Scientist: The target is a plasmid maintenance system antidote protein from Rhodospirillaceae: MSIPAGKSSVLVHPGRLLRREMEARGLSATALAGALHVSPERIRGIINGKRPITYDTALRLGRYLGTGPELWAGMQRDYNLLAAQLAHGAQIEREVQPAPRDWDLLEPLAE

The starting nanobody, numbered sequentially along its chain, is: DVQLVESGGGLVQPGGSLRLSCAASESIFGIYYLAWYRQGPGEQRELVAVIDFDGGAAYADSVKGRFTISRDNAKNMVYLLMSNLRPEDTAVYYCNRPFRGPWGQGTQVTVSS

The two are predicted to dock like this:
Amino acid sequence: MSIPAGKSSVLVHPGRLLRREMEARGLSATALAGALHVSPERIRGIINGKRPITYDTALRLGRYLGTGPELWAGMQRDYNLLAAQLAHGAQIEREVQPAPRDWDLLEPLAE
Amino acid sequence: DVQLVESGGGLVQPGGSLRLSCAASESIFGIYYLAWYRQGPGEQRELVAVIDFDGGAAYADSVKGRFTISRDNAKNMVYLLMSNLRPEDTAVYYCNRPFRGPWGQGTQVTVSS
């Protein structure tokens, strides 16, 4: 068994989990949007991977579904950072060097 | 709190293959992203491969076409099949949830003739 060279892999967007939860509960995008007081287009965008789960949406989902917001916001954060690492990580490693070790013993950077 | 234990490392010749295993102490069914990282001598830990809850996978450019990540939720296992290994693949390999600690002991892969 082999994986074709060069074939693009797709990391599943957090909206896939939302779609699975909706399917398990028999919720349409329109019904969920109504319950959350958001547009159906927002929900459709999320479940089709076209829109991020924003903090506002995570709070609404967390309350309605009883999960708390951290499930949704955390997964979106992890997805964004993983996607960025995969797309740009090698370039960043070439371009940005870690600070010198003796600099780590200096004053903390400004916030 | 899930513990992840890596195994399957070893000494292998260039061009060879090796399968790493990662055993979870608890069900991984609800864990959305699981990943393999590696750290070579004097280097920072780098992401090698990631797999989502639905089997979708993504890879660092340096390993695309040579490495395959997979997960078996029923057995609570994550795997990394490595083929066409090169000396630069020499590293300690770690399995973890992205951006989470703590790291396990890892498993050493050494590619040398």

Where does it sit?

Colleague: On a mostly helical surface plus the loop around target L11 and V12. The site combines hydrophobic residues such as L17, M75 and L82 with charged R16, R20, R77 and D78. All three CDRs contribute, as does framework L47. The structures and outcomes here are computed predictions, not measurements.

Scientist: What does Y33→H do in the binder's CDR1?

Colleague: It comes out behind in the prediction. Tyrosine packs against target L11, D78, Y79 and L82 and hydrogen-bonds to the V12 backbone. Histidine keeps only L82, probably because it is too short to span that surface.

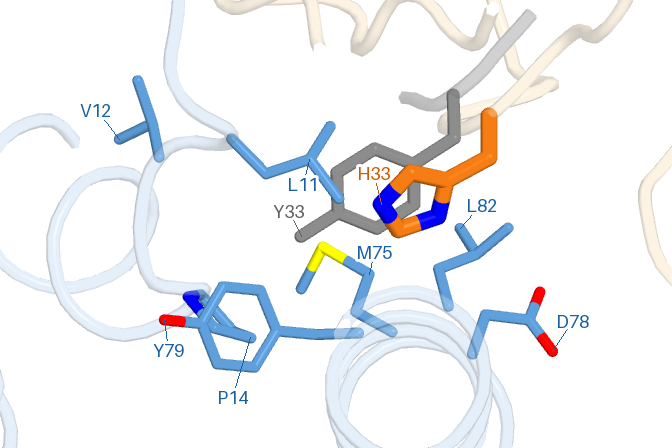
Y33→H near target L11, V12, D78, Y79 and L82, with the old side chain gray, the new orange and target residues blue. Each close-up shows one of several predicted models, with close polar atoms joined by dashes; only those that persist from model to model count as bonds in the text.

Scientist: And Y32→I, A58→N and F99→K together?

Colleague: That mutant is predicted to bind much more weakly, with no reliable placement. In the starting design, Y32 rests on target L17, L71 and M75, A58 grazes the site, and CDR3's F99 covers D78, L81, L82 and Q85. Losing two aromatic rings could be costly, but the effects can't be separated.

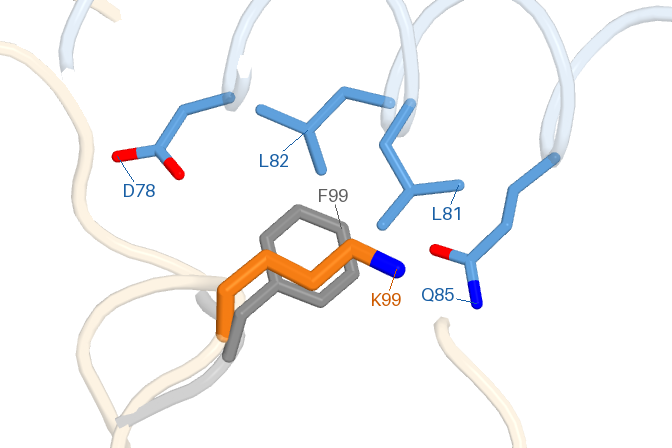
F99→K, overlaid on the starting pose, beside target D78, L81, L82 and Q85.

Scientist: What about Y33→F, D52→E and F99→L?

Colleague: The prediction puts it far behind and finds no convincing pose. Binder Y33 and CDR2's D52 both hydrogen-bond to the target's V12 backbone. Removing one's hydroxyl and lengthening the other may disrupt that arrangement, though F99 shrinks too.

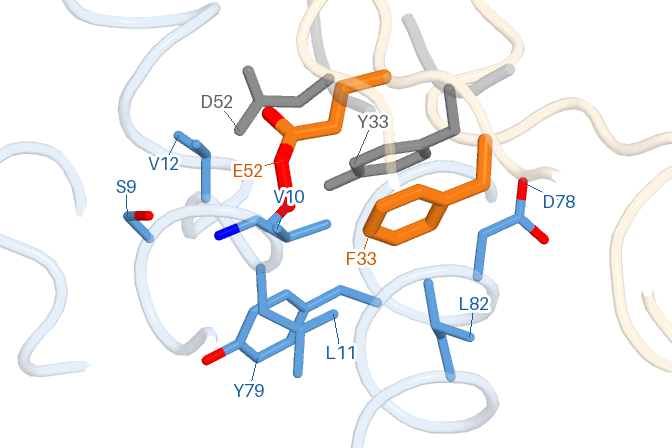
Y33→F and D52→E around target L11, V12, D78 and L82.

Scientist: Y33→G alone?

Colleague: Predicted binding is much weaker, and the placement becomes uncertain. Glycine offers neither ring nor hydroxyl. Together with the histidine result, this suggests the site needs tyrosine's reach.

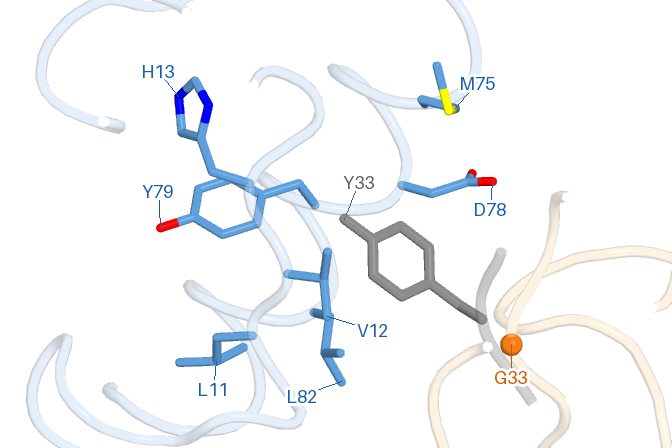
Y33→G near target L11, V12, Y79 and L82.

Scientist: How do Y32→L, V50→W and F53→E fare?

Colleague: Far behind in the prediction, without a dependable pose. In CDR2, V50 sits against target L11 and L82, and F53 against R16, L17 and R20. Glutamate might suit those arginines, but tryptophan may crowd the leucines, and Y32 loses its ring. No single cause is isolated.

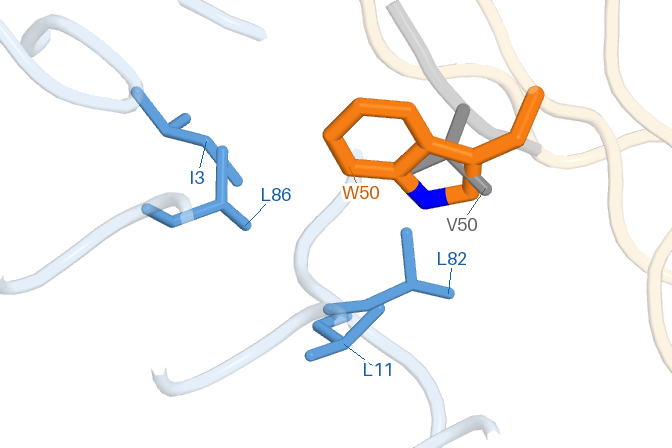
V50→W beside target L11, L82 and L86.

Scientist: Take Y33→K, A58→S and F99→I.

Colleague: This mutant is predicted to bind far more weakly and has no trustworthy pose. Replacing Y33 with a flexible, charged chain could be enough, given the single substitutions there, but the other changes may contribute.

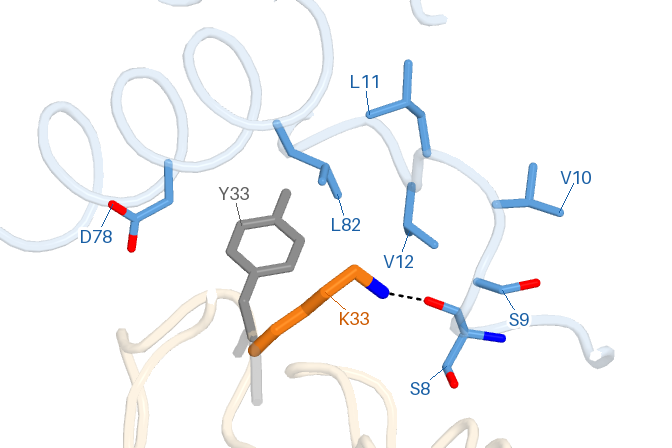
Y33→K near target L11, V12, D78 and L82.

Scientist: What happens with just V50→L?

Colleague: It falls behind in the prediction, and its pose is uncertain. Leucine is still hydrophobic, so I suspect its size or shape fits poorly against target L11 and L82.

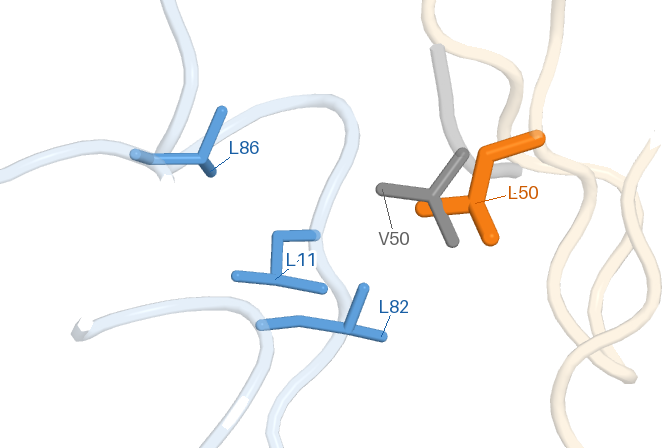
V50→L beside target L11, L82 and L86.

Scientist: And F53→W and G56→A in CDR2, with P98→A in CDR3?

Colleague: That comes out ahead in the prediction and becomes the current lead. Proline touches only target L82, whereas A98 also packs on D78 and makes a backbone hydrogen bond to R77. W53 keeps just R20 of phenylalanine's partners, and A56 hardly touches the target.

Elsewhere, binder Y37 gains a hydrogen bond to Q85, and R100 one to the G74 backbone. D52 loses its bond to V12, and F99 leaves D78 and L82. Removing proline may free the CDR3 backbone, but the credit belongs to the combination.

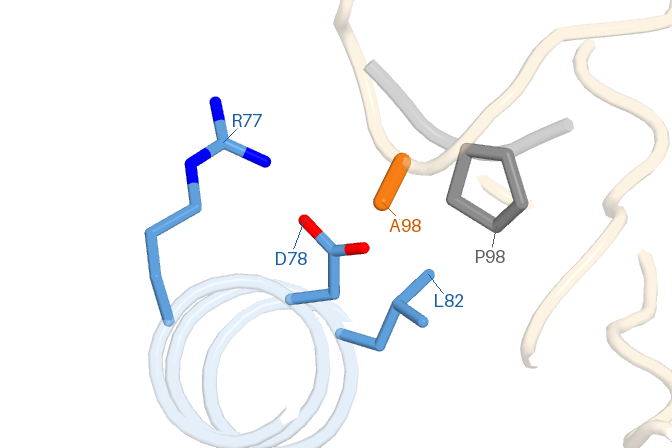
P98→A beside target R77, D78 and L82.

Scientist: On that lead, what does R100→H do in CDR3?

Colleague: It is predicted to bind more weakly. Arginine forms a salt bridge with target D78 and reaches the G74 backbone, despite the like charge of nearby R77. Histidine hydrogen-bonds to R77 and D78, but the pose shifts and the bonds from binder Y37 and A98 disappear. A shorter, mostly neutral side chain seems a poor replacement.

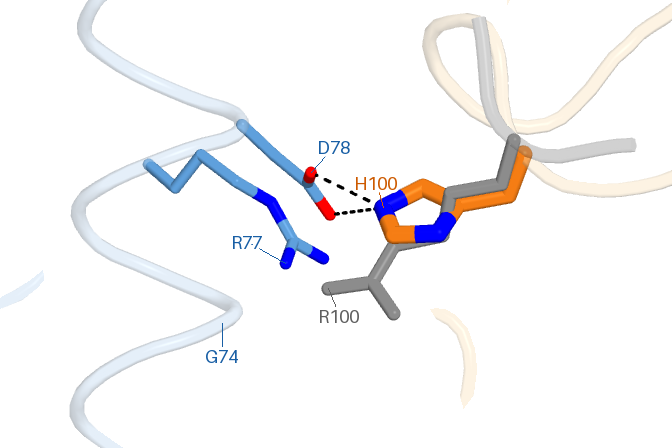
R100→H among target G74, R77 and D78.

Scientist: V50→I?

Colleague: Far behind the current lead in the prediction, with no settled pose. Isoleucine keeps valine's branching and adds only one carbon. Since leucine also loses ground, the space against target L11 and L82 looks tight.

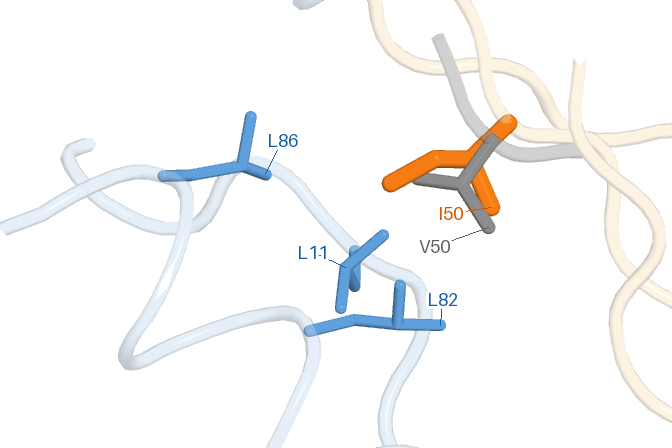
V50→I beside target L11, L82 and L86.

Scientist: What about Y32→F in CDR1?

Colleague: The prediction is essentially level, so the lead keeps tyrosine. Either ring packs against target L17 and M75, suggesting that the hydroxyl adds little here.

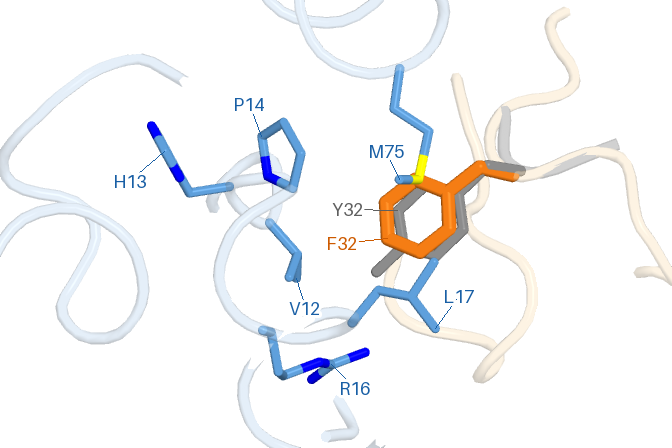
Y32→F near target L17 and M75.

Scientist: And R100→G?

Colleague: Predicted binding weakens sharply, and no clear pose emerges. Glycine cannot form the salt bridge to target D78 or reach G74, and it may loosen the loop. As with histidine, losing the long, positive side chain appears costly.

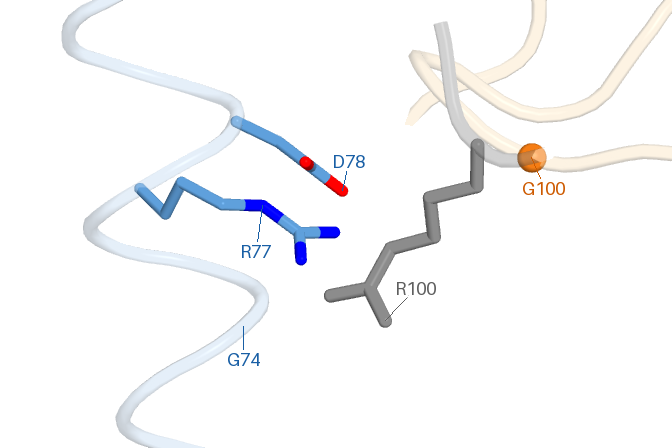
R100→G among target G74, R77 and D78.

Scientist: How does D54→E fare in CDR2?

Colleague: It is predicted to bind more tightly and joins the current lead. Both acids form salt bridges with target R16 and R20, though the packing on R16 is lost in this model. Binder D52 regains its bond to the V12 backbone, and W53 moves from R20 onto V12 and L17. The extra length may let the loop settle while keeping its charges paired.

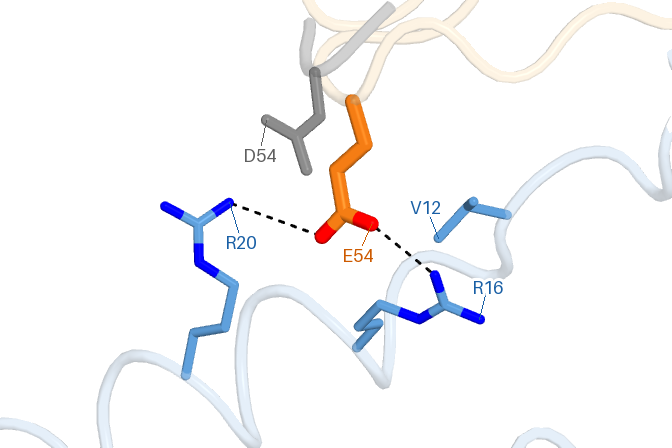
D54→E near target V12, R16 and R20.

Scientist: What does A98→L do?

Colleague: The mutant comes out far behind in the prediction. Leucine keeps target L82 but loses the D78 packing and the backbone bond to R77. The pose shifts, and although binder Y32 and F99 gain packing, Y37 loses Q85 and L47 loses L82. The added bulk probably displaces the binder.

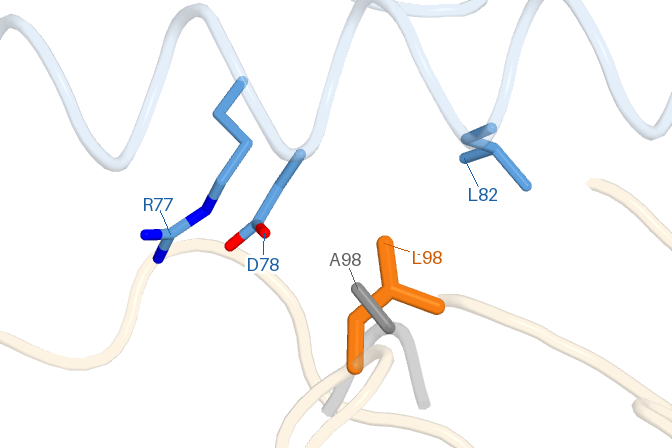
A98→L beside target R77, D78 and L82.

Scientist: And G101→D in CDR3?

Colleague: It comes out ahead in the prediction, so the current lead takes it on. Glycine has no consistent target contact, and aspartate only brushes target E111, another acid. Binder Y32 regains packing on L71, but the contacts don't really explain the gain.

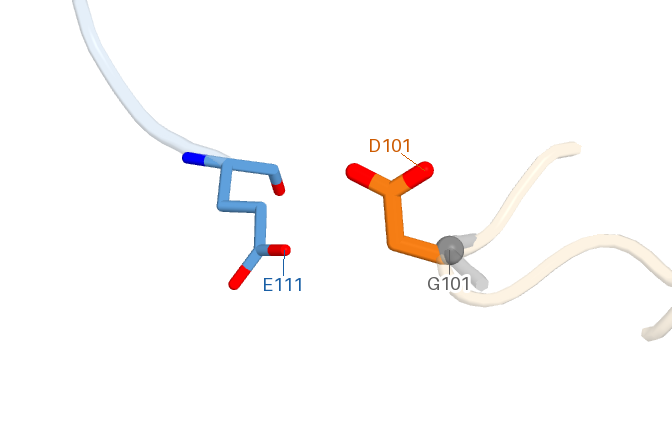
G101→D near target E111.

Scientist: What about Y59→W, A98→F and F99→Y?

Colleague: They are predicted to bind much more weakly together, with no credible pose. CDR2's Y59 only skims target L86, while A98 and F99 both hydrogen-bond to R77 through their backbones. Bulk at 98 is a plausible cause, given the leucine result, but isn't isolated here.

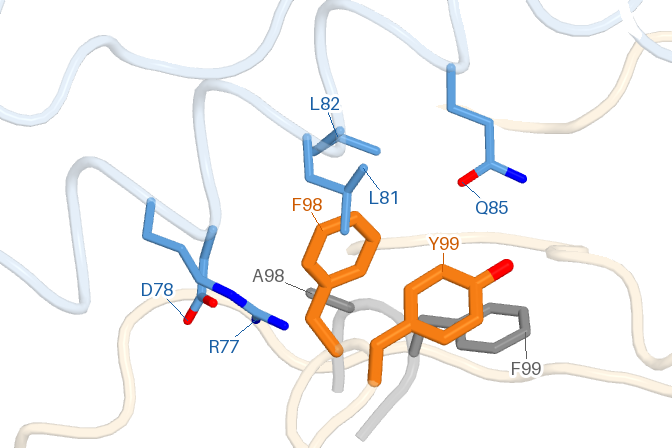
A98→F and F99→Y near target R77, D78, L81, L82 and Q85.

Scientist: Which design is best overall?

Colleague: The one carrying F53→W, D54→E, G56→A, P98→A and G101→D. It is far ahead of the start in the prediction, with a confidently modelled interface: DVQLVESGGGLVQPGGSLRLSCAASESIFGIYYLAWYRQGPGEQRELVAVIDWEGAAAYADSVKGRFTISRDNAKNMVYLLMSNLRPEDTAVYYCNRAFRDPWGQGTQVTVSS

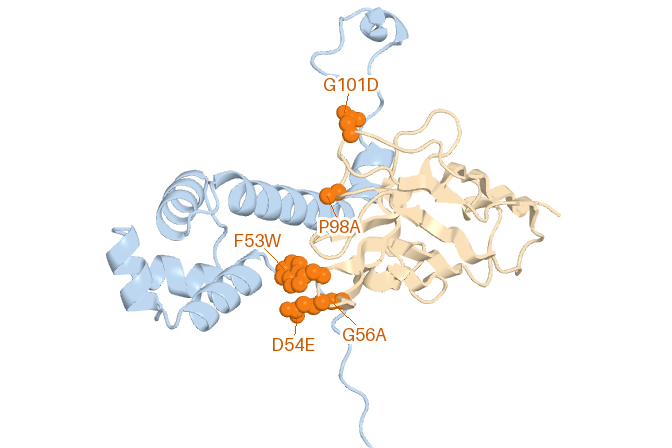
The final complex, with the target pale blue, the binder pale orange and the changed side chains as orange spheres.

Scientist: So what does this target want from a binder?

Colleague: The predictions favor tyrosine at binder position 33, packing across target L11, Y79 and L82 and bonding to the V12 backbone alongside D52. At 32, tyrosine or phenylalanine suits L17 and M75. Small V50 fits against L11 and L82, with framework L47 and Y37 covering the surface around Q85.

The charged contacts favor glutamate at 54 for target R16 and R20, and arginine at 100 for D78. Alanine at 98 lets the backbone approach R77. W53 and A56 are supported only in combination with it, and D101 helps for unclear reasons. The predictions argue against enlarging V50 or A98, shrinking Y33, or giving up R100's charge and reach.